# Mutating a nanobody against a DUF1033 family protein

The target was a DUF1033 family protein from Bacilli: MYEVIYMKADFEPWWMFEGWEEEVLSRQTFFDECHAMNFLEETLSNLRVKYKNESVKKNCFFAFWSENEKLSCEACSDDLQIYHGIILLFEGRPYSKWK

The starting nanobody, numbered sequentially along its chain, was: QVQLQESGGGLVQTGGSLRLSCKASGRTFSELIMAWSRQAPGKQREFVASIDEDGDSTYYSGSVKGRFTVSRDNAKETVYLQMNDLKPEDSAVYYCAAIDSSATTIRRNDFEYWGRGTQVTVSS

Predicted structure:
Amino acid sequence: MYEVIYMKADFEPWWMFEGWEEEVLSRQTFFDECHAMNFLEETLSNLRVKYKNESVKKNCFFAFWSENEKLSCEACSDDLQIYHGIILLFEGRPYSKWK
Amino acid sequence: QVQLQESGGGLVQTGGSLRLSCKASGRTFSELIMAWSRQAPGKQREFVASIDEDGDSTYYSGSVKGRFTVSRDNAKETVYLQMNDLKPEDSAVYYCAAIDSSATTIRRNDFEYWGRGTQVTVSS
């Protein structure tokens, strides 16, 4: 079972800090890899239009951000960067594709 | 088994700088996610910063972001914490921490391996 996770947090999705599941905004589930990859590619294409900054890790974690989208807090010494995160999961774990 | 040894702590005036180092041994350093935490007297241990196994990504707690920089040198098996614009609130024992990069969840307050700590004292 494949899942495409969309989350928003002050950390890139690949950190997977404890409690990261509470930052999830949407989850789309697929039984078929081709459908999952098509949805992933469409999702990434849309985000690349909106955000000029992107980072990719292990081909299954994607972070998008704009420098202007930050969270301020009184106890912080600097503003917190907000990341739009995409995670591709297979069987509940980060997807691994290898050749 | 990973062994971590911190160094570089000391006494510094408010607004000053210190650089902490942490030497790792016992496992392949390039497979470790490294972090710094700190604990002030009477308080719980607090996450400070982390750096991934390649050094490409870093994360900072809000209280130190913009003032502290974490870095690593994999050839020297060492992680660093550059602390600038120090405040009395930064006074604590600073701990180096590590977790295997294969971990699927990172508990910021409960890493797998810990050093003994180094004292940082910031005077007003």
């Amino acid at each position: 079972m494949y899942e495409v996770i969309y989350m928003k947090a002050d950390f890139e999705p690949w950190w997977m800090f404890e409690g990261w599941e509470e930052e999830v905004l949407s989850r789309q589930t697929f039984f078929d890899e081709c459908h999952a990859m098509n949805f992933l590619e469409e999702t990434l294409s849309n985000l690349r239009v909106k955000y000029k900054n992107e980072s990719v890790k292990k081909n299954c974690f994607f972070a998008f951000w704009s420098e202007n989208e930050k969270l301020s807090c009184e106890a912080c010494s600097d503003d917190l960067q907000i990341y739009h995160g995409i995670i591709l999961l297979f069987e509940g774990r980060p997807y691994s594709k290898w050749k | 088994q990973v062994q971590l040894q911190e160094s570089g702590g000391g006494l510094v005036q408010t607004g000053g700088s210190l650089r902490l180092s942490c030497k790792a041994s016992g496992r392949t350093f390039s497979e470790l996610i490294m972090a710094w935490s700190r604990q002030a007297p009477g308080k719980q241990r607090e996450f400070v910063a982390s750096i991934d196994e390649d050094g490409d990504s870093t994360y900072y707690s809000g209280s130190v972001k913009g003032r502290f920089t974490v870095s690593r040198d994999n050839a020297k098996e060492t992680v660093y914490l550059q602390m600038n614009d120090l405040k009395p609130e930064d006074s604590a024992v600073y701990y180096c921490a590590a977790i295997d990069s294969s971990a699927t969840t990172i508990r910021r307050n409960d890493f797998e391996y810990w050093g003994r700590g180094t004292q940082v004292t910031v005077s007003s």

All structures and binding effects here were computed rather than measured, and may be mistaken.

## CDR3 and its partners in CDR2

The first candidate, with A to V at position 103 and T to F at position 104, was predicted to bind more tightly than the starting design. Position 103 made no steady contact either way. T104 had only grazed target M16, whereas the F104 ring lay against target R93 and P94, so its longer reach was the likelier source of the gain. This became the working design.

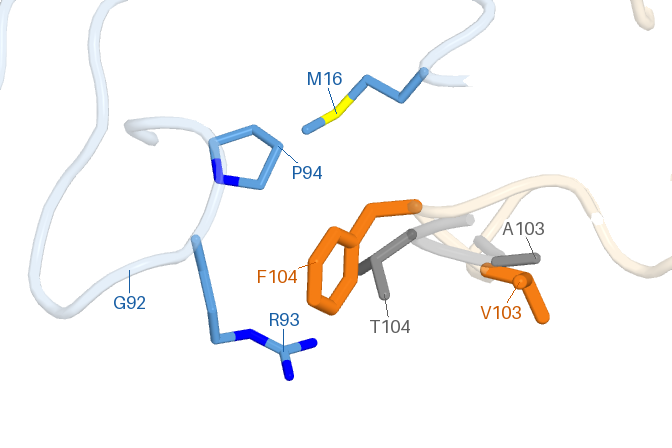
T to F at position 104 and A to V at position 103 near target M16, R93 and P94, with old side chains gray, new ones orange and target residues blue. These views use one predicted model apiece and draw its polar contacts as dashes; a bond that most other predictions lack is treated as absent in the text.

With F to L at position 104 and T to N at position 105, the binder was expected to underperform the working design. L104 kept target P94 but lost R93, perhaps for want of a broad ring. N105 traded packing on target E18 for a backbone hydrogen bond with M16. Neither mutation was kept.

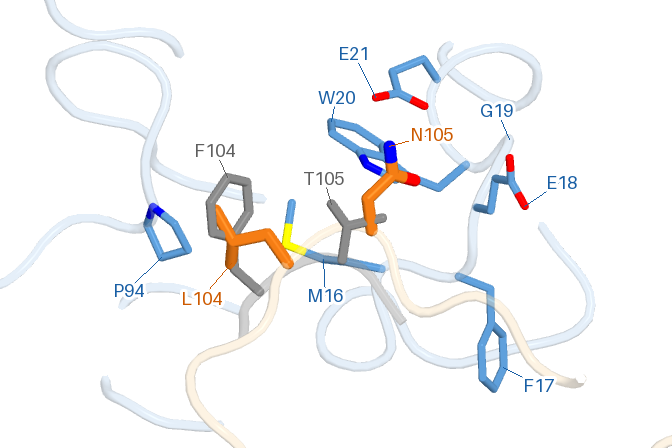
T to N at position 105 and F to L at position 104, near target M16, E18 and P94.

Engineered into the working design, S to G at position 50, F to S at position 104 and R to S at position 108 greatly loosened predicted binding. The old side chains had rested on target W15, on R93 and P94, and on F17, respectively. Shrinking them plausibly stripped away packing surface, though no reliable bound structure emerged to show it.

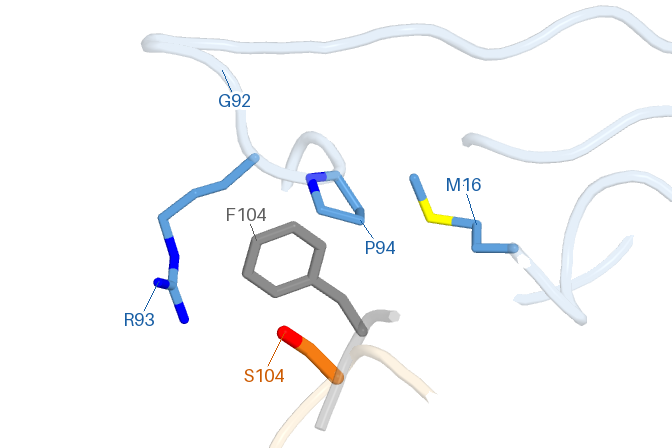
F to S at position 104, laid onto the earlier pose near target M16, R93 and P94.

Against the target, the form with S to T at position 57, T to S at position 105 and I to L at position 106 performed far worse in prediction, and could not be placed with confidence. S57 had hydrogen-bonded to target W14, and T105 had touched target E18. I106 had nestled against target W15 and F17 while pairing its backbone with M16 and E18. Even conservative swaps alter side-chain branching, which so close a fit may not tolerate.

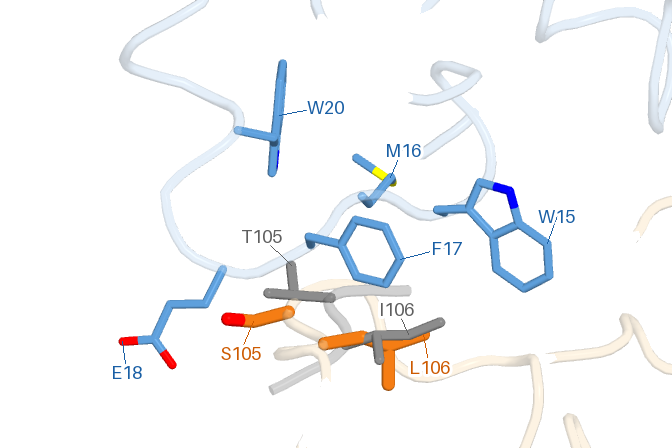
I to L at position 106 and T to S at position 105, near target W15, M16, F17 and E18.

Together, D to G at position 54, S to E at position 101 and T to P at position 105 made a tighter predicted binder. G54 gave up a salt bridge to target K57, but binder E53 took over that partner. Where S101 had hardly met target K58, E101 formed a salt bridge and a backbone hydrogen bond with it. P105 only brushed target M16, F17, E18 and W20, where threonine had packed on E18, but proline restricts the backbone and may have steadied the loop. All three entered the working design.

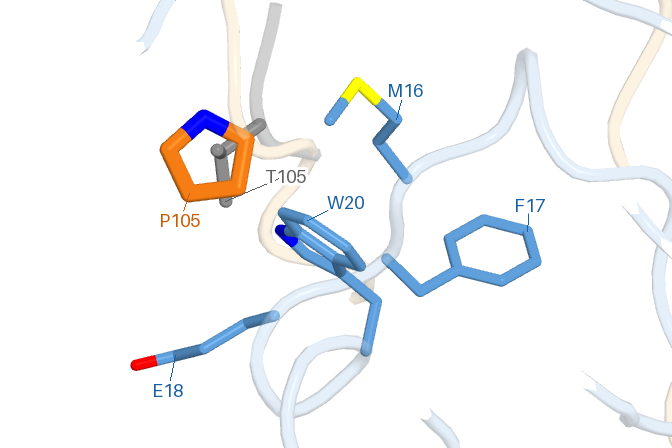
T to P at position 105, near target M16, F17, E18 and W20.

The binder was next changed by I to Y at position 51, R to Q at position 107 and R to K at position 108. What followed was impaired predicted binding. Y51 stayed peripheral and K108 still lay on target F17, but neutral Q107 replaced a salt bridge to target E18 with hydrogen bonds to the target's backbone. The binder also shifted, parting its Y59 from target D10. Either loss could have mattered, and the candidate was dropped.

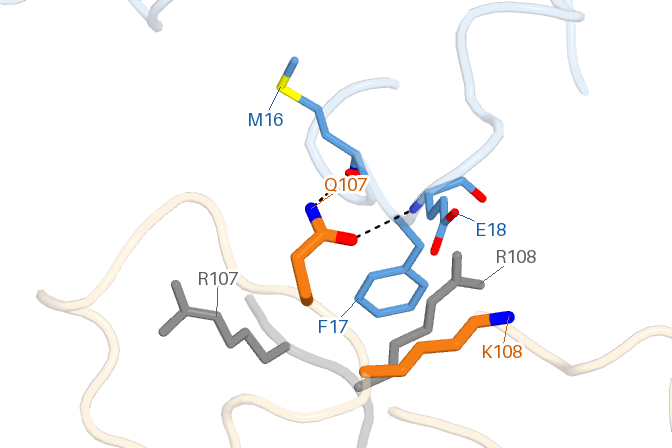
R to Q at position 107 and R to K at position 108 near target M16, F17 and E18, with the old binder laid onto the new pose.

## Position 104 and the surface around target W14 and W15

The candidate with S to R at position 57 and F to T at position 104 was predicted to bind less tightly than the working design. R57 reached target K57 and the V56 backbone, but lost serine's hydrogen bond to W14. F104 had by now spanned target M16 and P94, while the shorter threonine reached only M16. Binder Y59 again left target D10, suggesting that the new contacts did not repay the disruption.

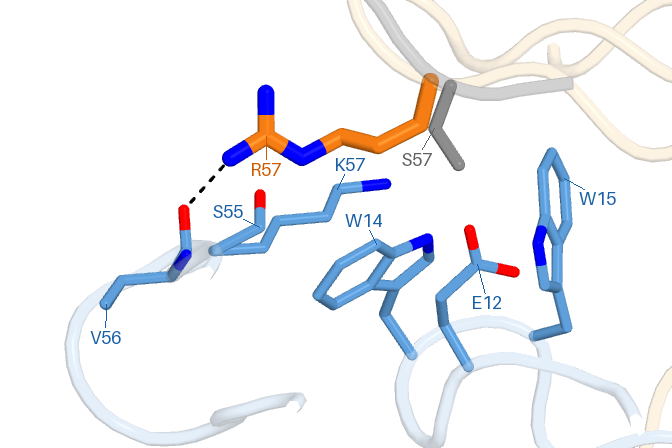
S to R at position 57, near target W14, V56 and K57.

With I to N at position 99 and F to Y at position 104 included, the binder was expected to outbind the working design. Neither residue at 99 contacted the target steadily. Y104 kept the packing on target M16 and P94, added F61, and hydrogen-bonded to K58. A ring tipped with a hydroxyl seemed well suited to a nonpolar patch bordered by lysine, although N99 may have helped indirectly. Both were carried forward.

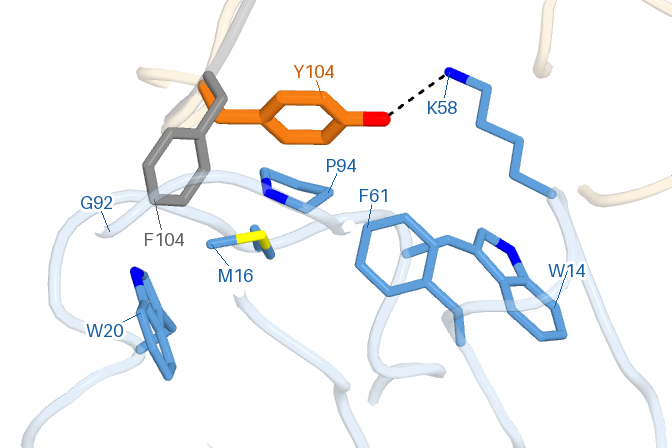
F to Y at position 104, near target M16, K58, F61 and P94.

Built into this design, D to W at position 52, Y to V at position 104 and R to M at position 108 sharply weakened modelled binding. W52 gained packing on target W14 and W15 but forfeited the salt bridge to K57. V104 retained only target M16, while M108 still met target F17. The added nonpolar contact apparently could not replace the charge pair and the tyrosine.

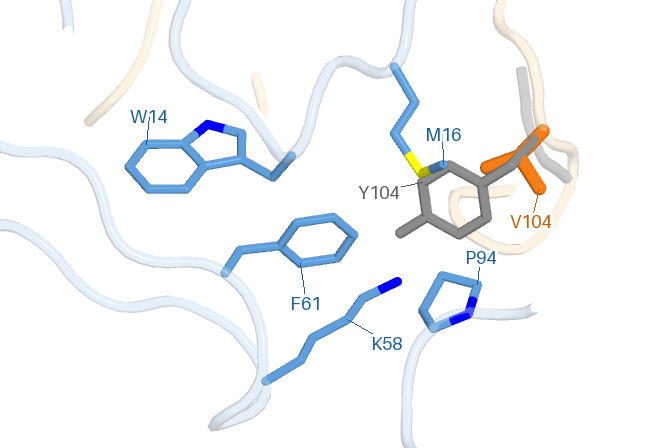
Y to V at position 104, near target M16, K58, F61 and P94.

## Positions 59 and 106 at target W15 and F17

The form carrying I to Y at position 51 and Y to T at position 59 performed far worse than the working design in prediction, and gave no trustworthy pose. I51 had scarcely touched the target, but Y59 had hydrogen-bonded to target D10 and sat among F11, W15 and F17. Threonine also has a hydroxyl, yet was probably too short for either job.

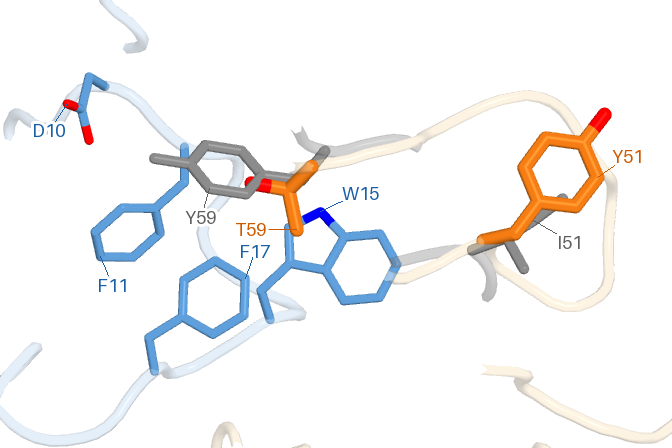
Y to T at position 59 and I to Y at position 51, near target D10, F11, W15 and F17.

E to S at position 101 and I to Y at position 106 made a much looser predicted binder. S101 kept the backbone hydrogen bond to target K58 without the salt bridge. Y106 reproduced isoleucine's contacts, but binder Y59 came off target W15, and framework residues G62 and S63 lost their hydrogen bonds to target S77. The bulkier ring may have kept its place at its neighbours' expense.

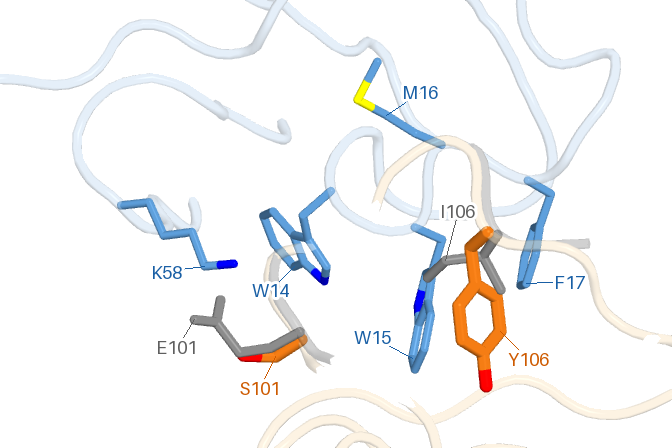
I to Y at position 106 and E to S at position 101, near target W15, F17 and K58.

The next mutations were Y to R at position 59 and Y to N at position 104, and the computed result was severe impairment. With no dependable pose, the new contacts were unknown. Each tyrosine had combined ring packing with a hydrogen bond, a pairing that flexible, charged arginine and small asparagine probably could not reproduce.

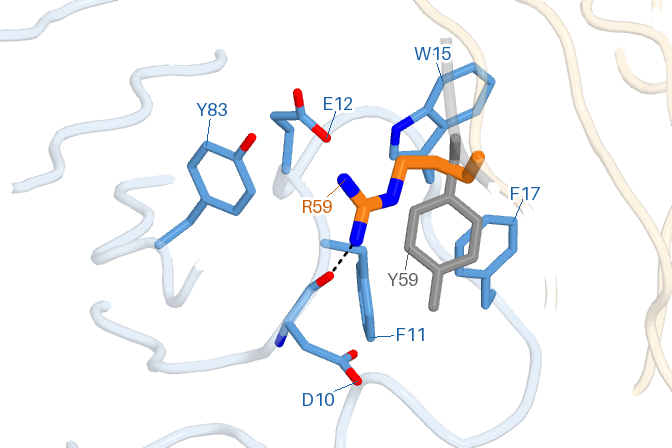
Y to R at position 59, near target D10, F11, W15 and F17.

## Position 101 and target K58

The candidate with E to W at position 101 and R to D at position 108 was predicted to bind far less tightly than the working design. W101 leaned on target W14 and K58 but lost glutamate's polar bonds to the lysine. D108 left target F17 and lay near E18, where like charges may have repelled. Framework contacts with target S77 also fell away.

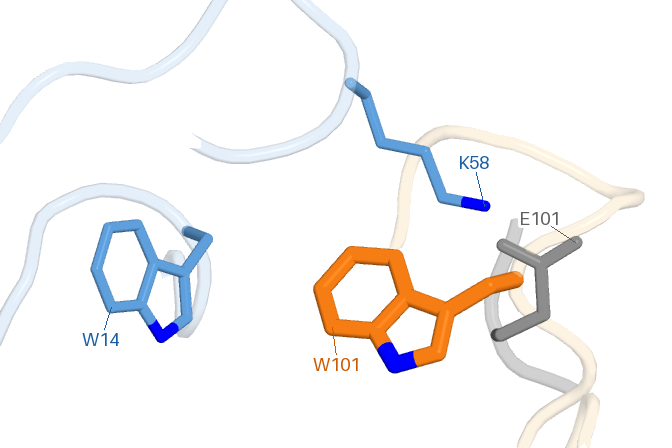
E to W at position 101, near target W14 and K58.

Carrying S to N at position 50, E to D at position 101 and Y to F at position 104, the binder was expected to fall far behind the working design. N50 still met target W15, D101 still paired with target K58, and F104 packed as before but lacked the hydrogen bond to that lysine. Elsewhere, binder Y59 lost target W15, and binder G62 and S63 released target S77. Small changes in size may have unsettled the wider fit.

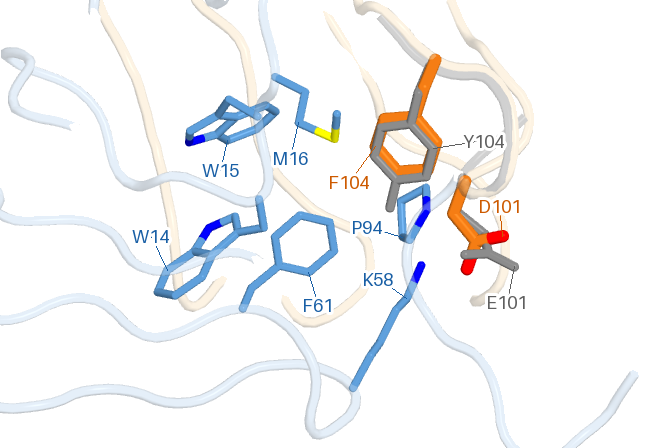
Y to F at position 104 and E to D at position 101, near target M16, K58, F61 and P94.

## CDR3 beside target E18

Introduced into the working design, S to P at position 57 and P to V at position 105 greatly loosened predicted binding, leaving the pose uncertain. Proline lacked the hydroxyl of S57, which had hydrogen-bonded to target W14, and valine may have relaxed the loop where P105 now rested on target E18.

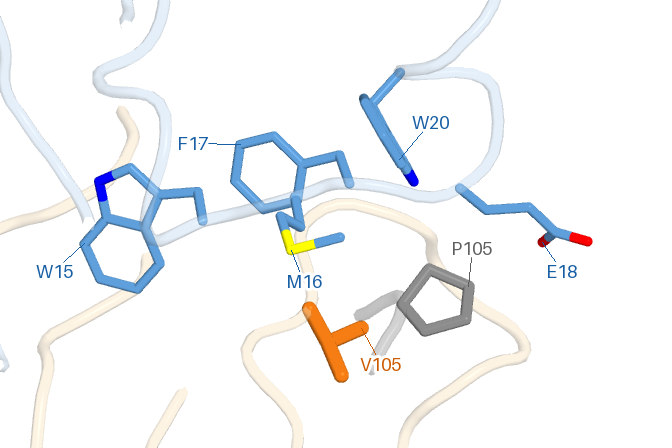
P to V at position 105, laid onto the earlier pose near target M16, F17, E18 and W20.

Against the target, the form with E to Y at position 53 and P to I at position 105 was computed to perform far worse. Y53 merely leaned on target K58, where glutamate had made salt bridges with both K57 and K58. I105 kept the contact with target E18, but binder E101 lost its bonds to target K58. Weaker charge pairing was a likely cause.

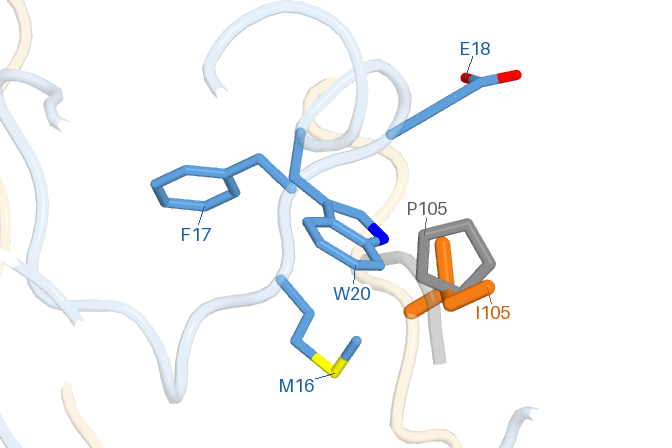
P to I at position 105, near target M16, F17, E18 and W20.

I to W at position 51 and R to N at position 107 made the modelled binder much looser. Position 51 still only skimmed target W15, and N107 hydrogen-bonded to target E18 instead of lying against it. Binder Y59 lost target D10, and binder E101 lost its backbone hydrogen bond to target K58. The local contacts did not explain these distant losses.

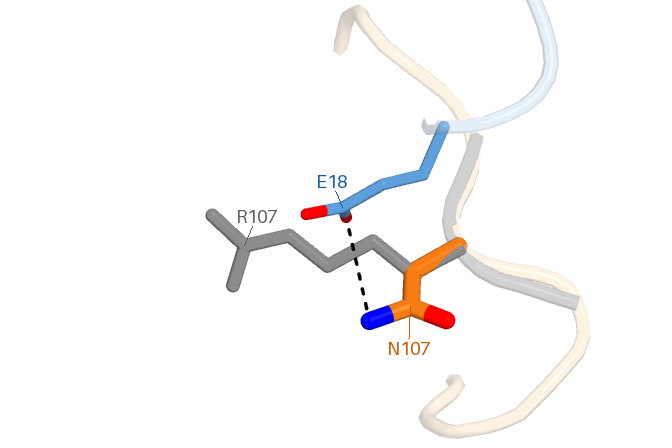
R to N at position 107, near target E18.

The binder was changed by T to A at position 58 and P to L at position 105, and a large predicted impairment followed. Contacts at both positions were unchanged, with L105 still on target E18. However, binder E101 and Y104 lost hydrogen bonds to target K58, and Y104 left target F61. This fitted the idea that proline positioned the surrounding loop, though no candidate tested it alone.

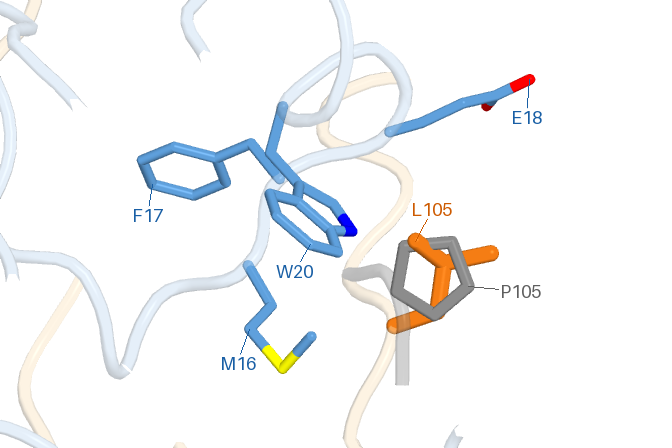
P to L at position 105, near target M16, F17, E18 and W20.

## The interface as a whole

The best design was the eighth candidate, which carried G54, N99, E101, V103, Y104 and P105 and was predicted to bind far better than the start: QVQLQESGGGLVQTGGSLRLSCKASGRTFSELIMAWSRQAPGKQREFVASIDEGGDSTYYSGSVKGRFTVSRDNAKETVYLQMNDLKPEDSAVYYCAANDESVYPIRRNDFEYWGRGTQVTVSS

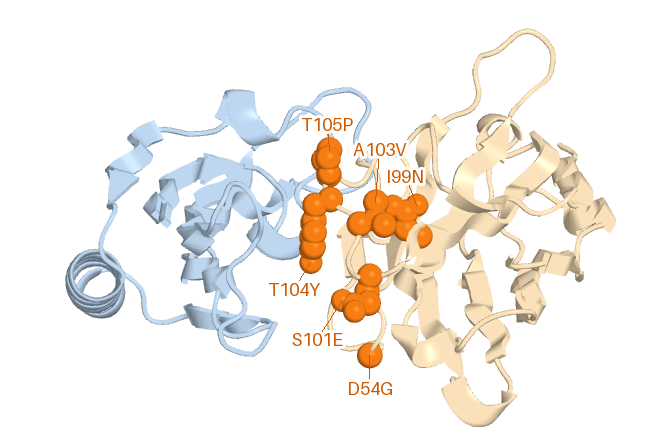
The final complex, with the target pale blue, the binder pale orange and side chains that differ from the start as orange spheres.

Because mutations always came in groups, the preferences at single positions remain inferences. The predictions favored tyrosines that both packed and hydrogen-bonded: binder Y59 at target D10, F11, W15 and F17, and binder Y104 at target M16, K58, F61 and P94. They also favored acidic binder residues D52, E53 and E101 opposite target K57 and K58.

Along target W14 to E18, they favored small binder residues S50 and S57, proline at 105, a snug isoleucine at 106, and long arginines at 107 and 108. Binder framework residues G62, S63, K65 and R67 completed the interface at target S77 to D79. The predictions argued against shrinking the tyrosines, trading the lysine-facing acids for bulk, or replacing P105, and against any substitution that kept its own contacts while dislodging others.